The target is the ribosomal protein/NADH dehydrogenase domain-containing protein from Umbelopsis.

Target sequence: MSTQKILSRLQSGLGAAKLSPNITKISVSLATKGKNECAGARHFIKEDLPGVQYNNPAVEYEIIKSPEAAVKPVLTVSFADQSTKTIDLARQQSSSICKQLLEIAA

Starting nanobody, numbered sequentially along the chain: QVQLQESGGGLVQAGGSLRLSCAASGNLSGVIILGWYRQAPGKEREFVAGIVSTVTNYADSVKGRFTISRDNAKNTVYLQMNSLKPEDTAVYYCAAHDFELFRTYWGQGTQVTVSS

Predicted complex (target, then binder):
């Protein structure tokens, strides 16, 4: 991916949105290998999450990769009141994952 | 794992210029973008300028007045600030964005004060 395309994705891609200031952490867990259930989650981490981070740099990010193929992909959003919301990522496209994150974090 | 050290802040009259420097050290292998942010009293930290390799980008409020540049040999990023205005008064922070570890590293900040 060219330098110009990287910057464009960070500034105006699907993840390029300012989240609610109540969001403190975004954690993604997934298998590193195995079934295609995690393919959307892997693509989300690679293509969309950098834009989220770039536009929300005060939020903590955690990626938990497991060699175990049975690990289910989950996105967890933590809020300032210490509550959490989770999204099952299995068999979702990365654009759907990003949209759901933005809806939760609005 | 990444250390950032800003310098060059100070007091300057409106219309004047300052050049900020940010020296980066440590493990930069996942750091793709370097940039500058600022935070005025009572306001949220806001983006000022970023650089990826030689490609730059700026907040609308500073376009045409500020220039970000990088010296790769020294791992140093600069912010040349011209035509300064009182509303540019803020603590300026250097940032390094690591997209392999999903970490943003911050310097301690340098105060810029622009007087009338």
């Amino acid at each position: 991916m060219s330098t110009q395309k990287i910057l464009s994705r960070l500034q105006s891609g699907l993840g390029a949105a300012k989240l609610s200031p109540n969001i403190t952490k975004i954690s993604v867990s997934l298998a590193t290998k195995g079934k295609n259930e995690c393919a959307g989650a892997r693509h989300f981490i690679k293509e969309d999450l950098p834009g989220v981070q770039y536009n929300n740099p005060a939020v903590e990010y955690e990626i938990i990769k497991s060699p175990e193929a049975a690990v289910k992909p989950v996105l967890t959003v933590s809020f300032a009141d210490q509550s959490t919301k989770t999204i099952d990522l299995a068999r979702q496209q990365s654009s759907s994952i990003c949209k759901q994150l933005l809806e939760i974090a609005a | 794992q990444v250390q950032l050290q800003e310098s060059g802040g100070g007091l300057v009259q409106a219309g004047g210029s300052l050049r900020l420097s940010c020296a980066a050290s440590g493990n930069l292998s996942g750091v793709i973008i370097l940039g500058w942010y600022r935070q005025a009293p009572g306001k949220e930290r806001e983006f000022v300028a970023g650089i990826v390799s030689t490609v730059t980008n700026y907040a609308d409020s500073v376009k045409g007045r500020f220039t970000i540049s990088r010296d790769n040999a020294k791992n140093t990023v600069y912010l040349q600030m011209n035509s300064l205005k009182p509303e540019d008064t803020a603590v300026y922070y250097c940032a390094a964005h690591d997209f392999e570890l999903f970490r943003t590293y911050w310097g301690q900040g340098t105060q810029v004060t622009v007087s009338s």

All structures and binding outcomes here are computed predictions, not laboratory measurements.

## Round 1: Phe99 to Val

The starting design is the first reference, and the mutation is phenylalanine 99 to valine in its CDR3. Phe99 lies against target Leu10, Pro50, Gln53 and Tyr54. The mutation compromises predicted affinity and is dropped.

Val99 retains only target Pro50, and the binder shifts. Its Ile32 meets target Ile6, and its framework engages target Pro57 further, but contacts from CDR2 to target Thr3 and from binder His97 to target Tyr54 disappear. Valine is probably too small to replace the ring.

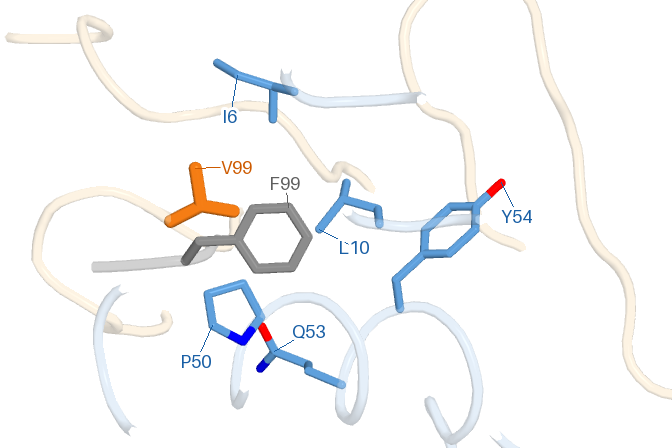
Phenylalanine 99 (gray) to valine (orange), with target Ile6, Leu10, Pro50, Gln53 and Tyr54 in blue. Here and below, any dashes link polar atoms that lie close in one sampled model; some don't hold up in repeat predictions, and the text doesn't count them.

## Round 2: Ile33 to Asn

In CDR1, Ile33 rests on target Leu10 and Tyr54. What is modeled here is isoleucine 33 to asparagine, and it appears to impair binding severely. Asn33 only grazes target Tyr54, while binder Ser53 gains target Thr3 and binder Thr104 loses target Pro57. A polar amide likely suits this hydrophobic patch poorly, and the reference stands.

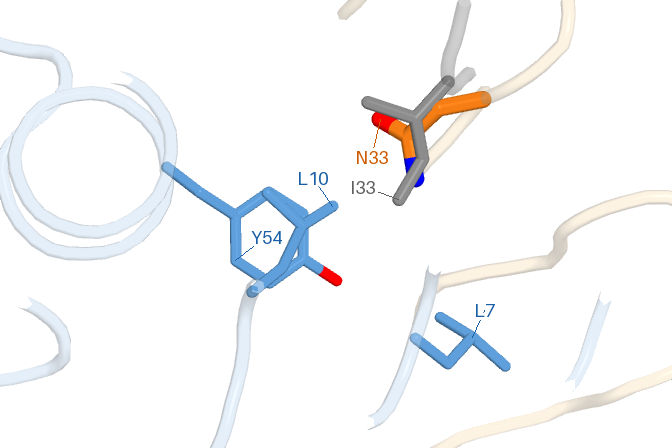
Isoleucine 33 to asparagine, with target Leu7, Leu10 and Tyr54.

## Round 3: Ile33 to Val

The same contact with target Leu10 and Tyr54 is varied again. With isoleucine 33 to valine, the binder is expected to bind more tightly, and this design becomes the reference. Val33 keeps target Tyr54 but gives up Leu10, so contacts alone do not explain the gain. A shorter side chain that is still hydrophobic may fit more comfortably.

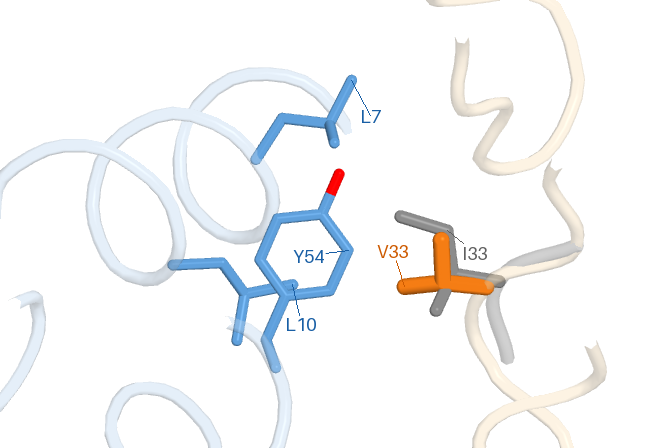
Isoleucine 33 to valine, with target Leu7, Leu10 and Tyr54.

## Round 4: Thr104 to Arg

Thr104 in CDR3 hydrogen-bonds to target Gln53 and leans on target Pro57. The threonine 104 to arginine mutation sharply compromises predicted affinity and is discarded. The binder cannot be placed reliably, so its new contacts are unknown. A long, charged side chain may not fit where the compact threonine sits.

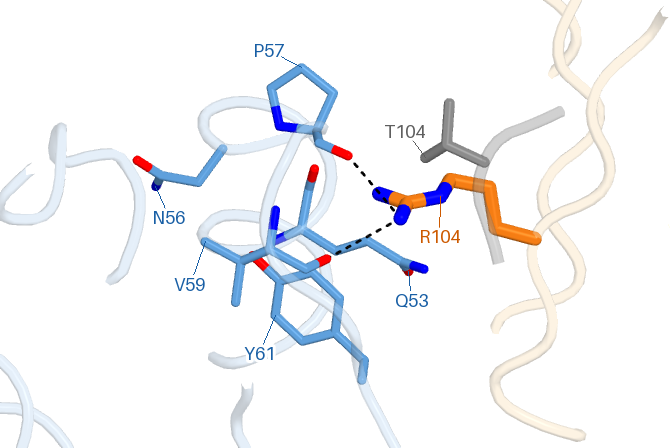
Threonine 104 to arginine, with target Gln53, Asn56, Pro57, Val59 and Tyr61.

## Round 5: Phe99 to Trp

In the current reference, binder Phe99 touches target Leu10, Pro50 and Gln53. The modeled mutation is phenylalanine 99 to tryptophan, and it appears to impair binding greatly, so Phe99 stays. No dependable bound arrangement emerges. Taken with the valine result, this suggests that size matters here and aromatic character is not enough.

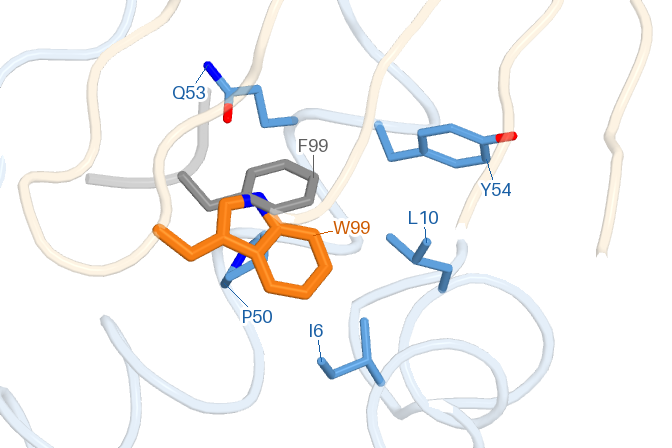
Phenylalanine 99 to tryptophan, with target Leu10, Pro50, Gln53 and Tyr54.

## Round 6: Thr54 to Ser

The binder's Thr54, in CDR2, has no consistent contact with the target. With threonine 54 to serine, the binder is expected to bind about as tightly. Serine finds no stable partner either, which probably explains why the lost methyl matters little. The reference keeps threonine.

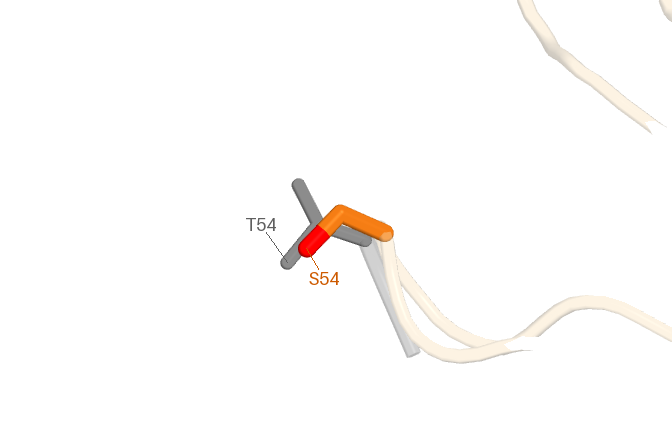
Threonine 54 to serine, with no target residue near enough to show.

## Round 7: His97 to Leu

His97 in CDR3 sits against target Tyr54. The histidine 97 to leucine mutation lowers predicted affinity and is not kept.

Leu97 touches target Gln53 and Tyr54. Binder Tyr37 hydrogen-bonds to the backbone of target Tyr54, binder Phe47 also meets that residue, and binder Phe102 reaches target Tyr61. These added contacts do not explain the loss, though histidine's flat, polar ring may suit the site better.

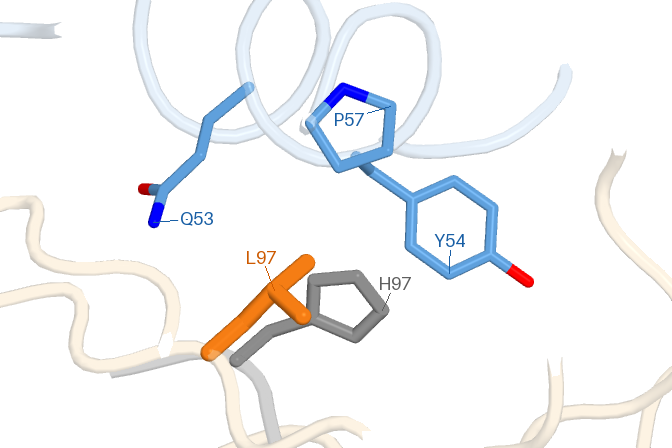
Histidine 97 to leucine, with target Gln53, Tyr54 and Pro57.

## Round 8: Asn57 to Leu

In the reference, CDR2 residue Asn57 contacts target Gln11 and hydrogen-bonds to target Tyr54. With asparagine 57 to leucine, the binder is expected to bind less tightly, and the reference stands. Leu57 trades both interactions for contact with target Leu7. That hydrophobic contact apparently does not repay the lost hydrogen bond.

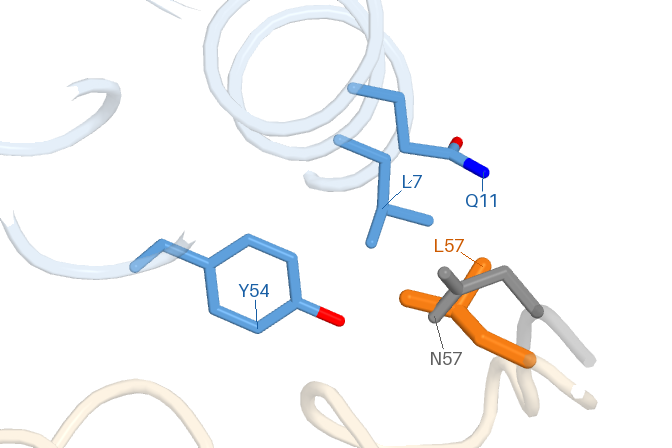
Asparagine 57 to leucine, with target Leu7, Gln11 and Tyr54.

## Round 9: Asn57 to Asp

What is modeled next is asparagine 57 to aspartate, at the same binder position facing target Gln11 and Tyr54. It appears to enhance binding and joins Val33 in the reference.

Asp57 preserves both interactions, adds a hydrogen bond to target Gln11 and touches target Leu7. Framework Phe47 also settles against target Tyr54. The carboxylate has nearly the shape of the amide but accepts hydrogen bonds on both oxygens, which likely lets it satisfy both polar partners.

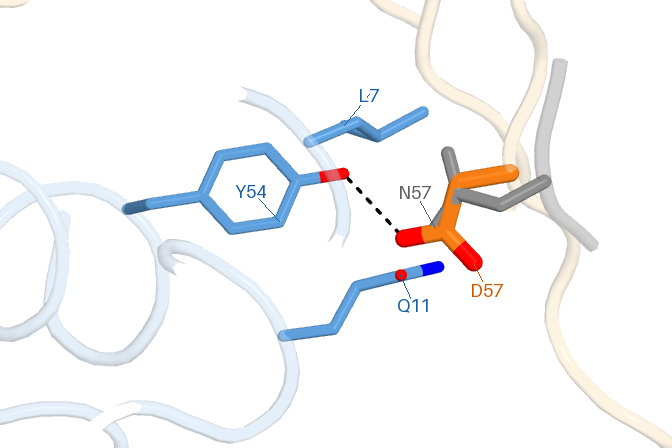
Asparagine 57 to aspartate, with target Leu7, Gln11 and Tyr54.

## Round 10: Thr56 to Asn

Thr56 in CDR2 only brushes target Leu7. The threonine 56 to asparagine mutation spares predicted affinity but is not carried forward. Asn56 makes the same glancing contact, suggesting a position at the rim of the interface.

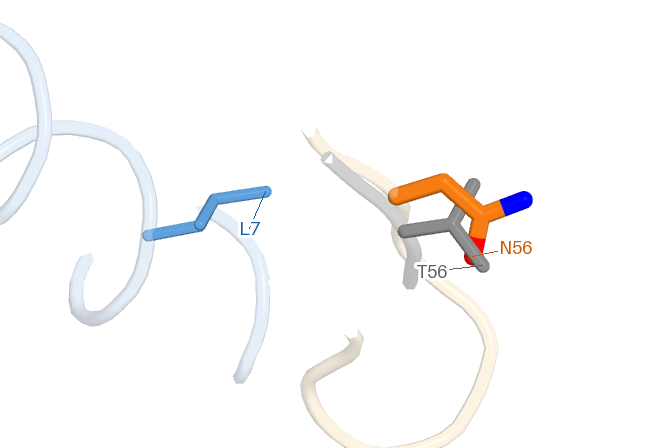
Threonine 56 to asparagine, with target Leu7.

## Round 11: Val33 to Ile

Binder Val33 rests on target Tyr54. Modeled here is valine 33 to isoleucine, which restores the starting residue, and it appears to impair binding. Ile33 regains target Leu10 alongside Tyr54, perhaps at the price of crowding. Valine stays, having been favored with either asparagine or aspartate at binder position 57.

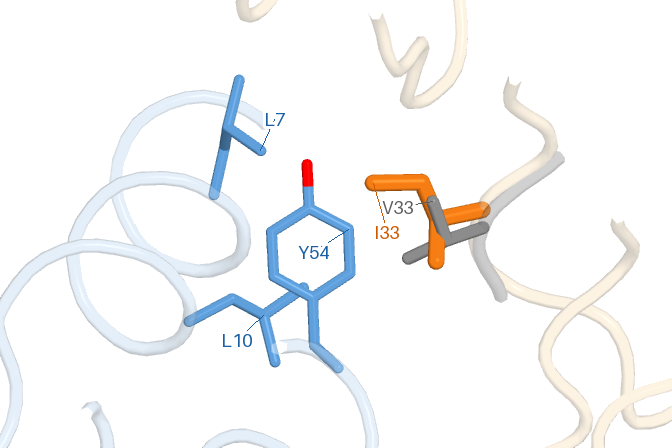
Valine 33 to isoleucine, with target Leu7, Leu10 and Tyr54.

## Round 12: Val52 to Ser

Val52 in CDR2 lies on Thr3 and Leu7 of a target helix. With valine 52 to serine, the binder is expected to bind less tightly, so valine remains. Ser52 keeps only target Leu7, while binder Val55 loses target Thr3 and binder Asp57 loses target Leu7. Valine's nonpolar branches probably help seat the loop against the helix.

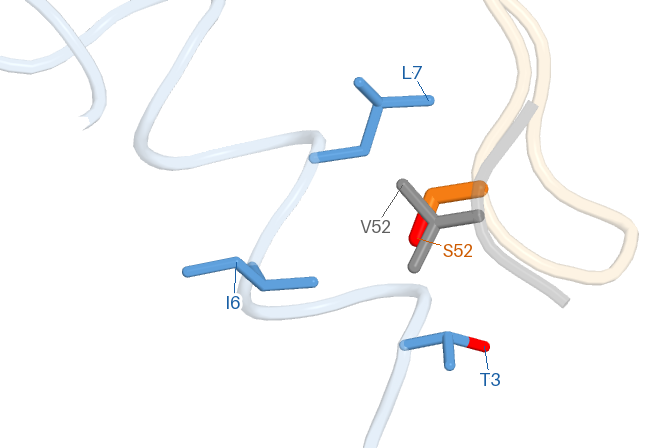
Valine 52 to serine, with target Thr3, Ile6 and Leu7.

## Round 13: Phe99 to Arg

Binder Phe99 spans target Leu10, Pro50 and Gln53. The phenylalanine 99 to arginine mutation severely compromises predicted affinity and is dropped.

Arg99 keeps target Pro50 and hydrogen-bonds to the backbone of target Lys46, and binder Phe102 picks up target Tyr61. The arginine leaves target Leu10 and Gln53, however, and a flexible, charged chain seems a poor substitute for a ring of matching size.

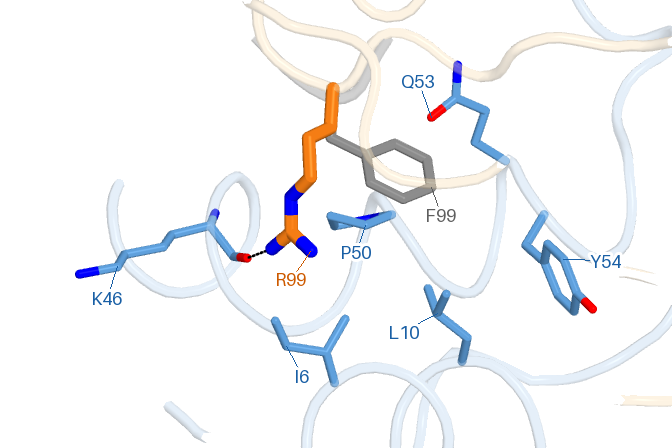
Phenylalanine 99 to arginine, with target Leu10, Lys46, Pro50 and Gln53.

## Round 14: Phe102 to Leu

Phe102 in CDR3 nestles among target Ile45, Leu49, Pro50, Gln53 and Ile63. The modeled mutation is phenylalanine 102 to leucine, and it appears to weaken binding. Leu102 holds all of these except target Ile45, so the ring is probably needed to fill this largely hydrophobic site. The reference is unchanged.

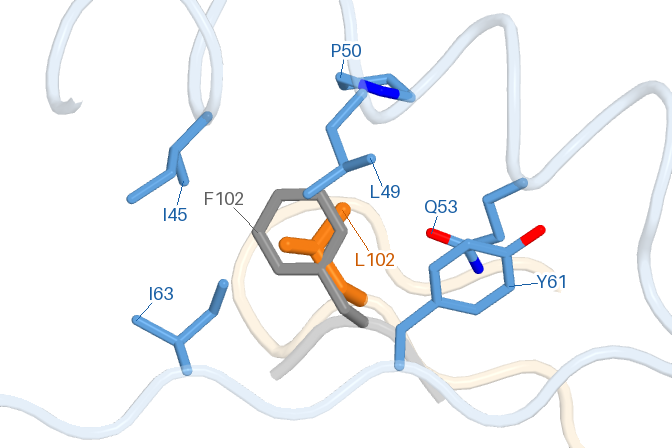
Phenylalanine 102 to leucine, with target Ile45, Leu49, Pro50, Gln53 and Ile63.

## Round 15: Arg103 to Lys

Arg103 in CDR3 hydrogen-bonds through its backbone to target Gln53. With arginine 103 to lysine, the binder is expected to bind about as tightly, and arginine stays. Lys103 makes the same bond, which does not involve the side chain.

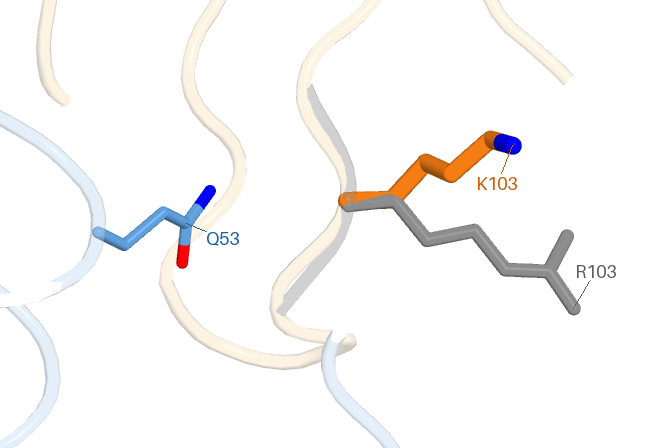
Arginine 103 to lysine, with target Gln53.

## Round 16: Asp98 to Leu

Asp98 in CDR3 also makes a backbone hydrogen bond to target Gln53. The aspartate 98 to leucine mutation greatly reduces predicted affinity and is discarded.

Leu98 loses the bond and scarcely reaches target Gln53, although binder Phe99 and Phe102 gain target Tyr54 and Tyr61, respectively. The aspartate side chain may support the loop shape that presents the backbone, so a backbone contact need not mean that a residue is replaceable.

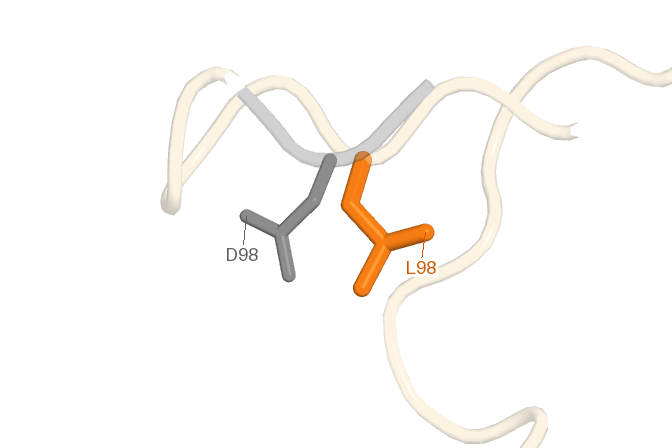
Aspartate 98 to leucine, with no target residue near enough to show.

## Round 17: Arg103 to Gln

What is modeled here is arginine 103 to glutamine, at a binder position whose backbone bonds to target Gln53. It appears to leave binding essentially unaffected and is not adopted. The bond persists, and binder Ser53 gains contact with target Thr3. The positive charge seems dispensable.

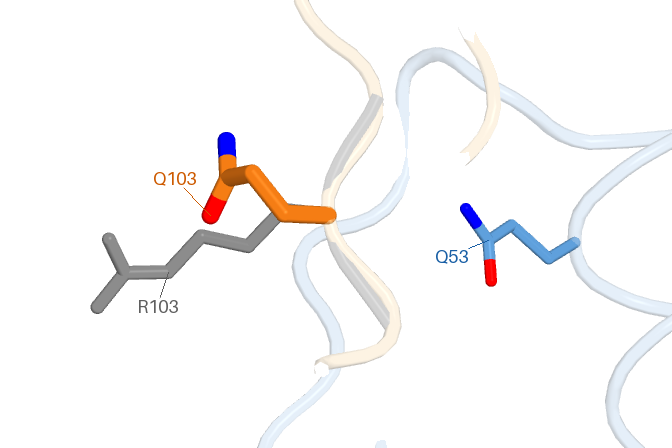
Arginine 103 to glutamine, with target Gln53.

## Round 18: Arg103 to Val

Binder Arg103 again starts with its backbone bond to target Gln53. With arginine 103 to valine, the binder is expected to bind roughly as tightly, and the reference stands. Even this short, nonpolar residue keeps the bond, suggesting that the main chain does the work.

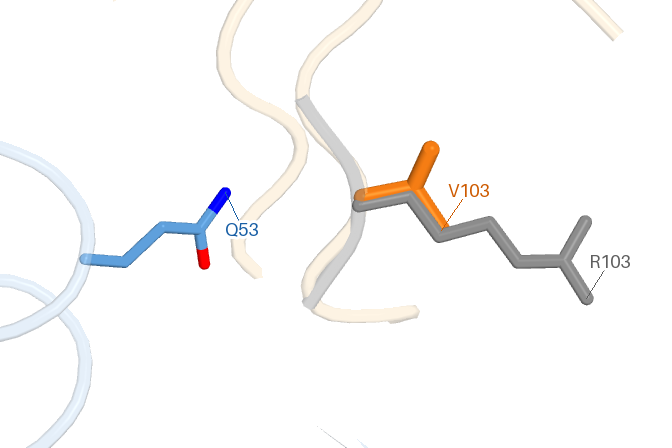
Arginine 103 to valine, with target Gln53.

## The resulting design

The best design carries isoleucine 33 to valine and asparagine 57 to aspartate. It is predicted to bind far better than the starting nanobody, and its interface is modeled with confidence.

Final sequence: QVQLQESGGGLVQAGGSLRLSCAASGNLSGVIVLGWYRQAPGKEREFVAGIVSTVTDYADSVKGRFTISRDNAKNTVYLQMNSLKPEDTAVYYCAAHDFELFRTYWGQGTQVTVSS

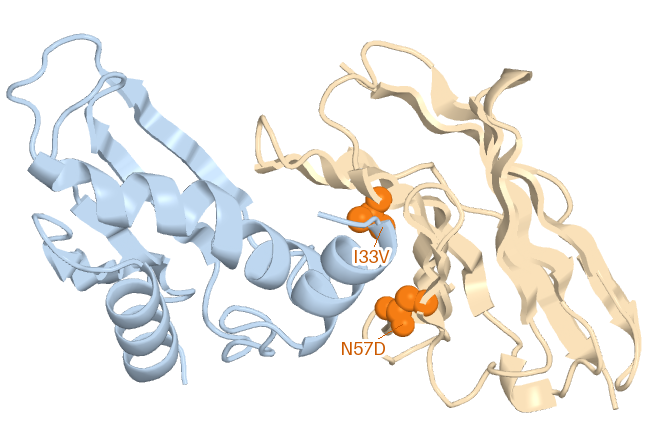
The final complex, with the target pale blue, the binder pale orange, and its Val33 and Asp57 side chains as orange spheres.

The predictions favor a binder whose CDR3 surrounds target Gln53 with hydrogen bonds and covers the neighboring hydrophobic surface. That means phenylalanine at binder positions 99 and 102, with His97, Asp98 and Thr104 retained. Facing target Tyr54, they favor a small hydrophobic valine at binder position 33 and an aspartate at 57 that also bonds to target Gln11. Nonpolar Val52 suits the target helix at Thr3 and Leu7. Binder Tyr37, Phe47, Val55 and Trp106 complete the interface, but their alternatives are untested.

Binder positions 54, 56 and 103 tolerate the substitutions tried, with no predicted gain. The predictions disfavor the polar replacements tried at 33 and 52, the extra bulk of isoleucine at 33, leucine at 57, 97, 98 or 102, arginine at 104, and a smaller, larger or charged residue at 99.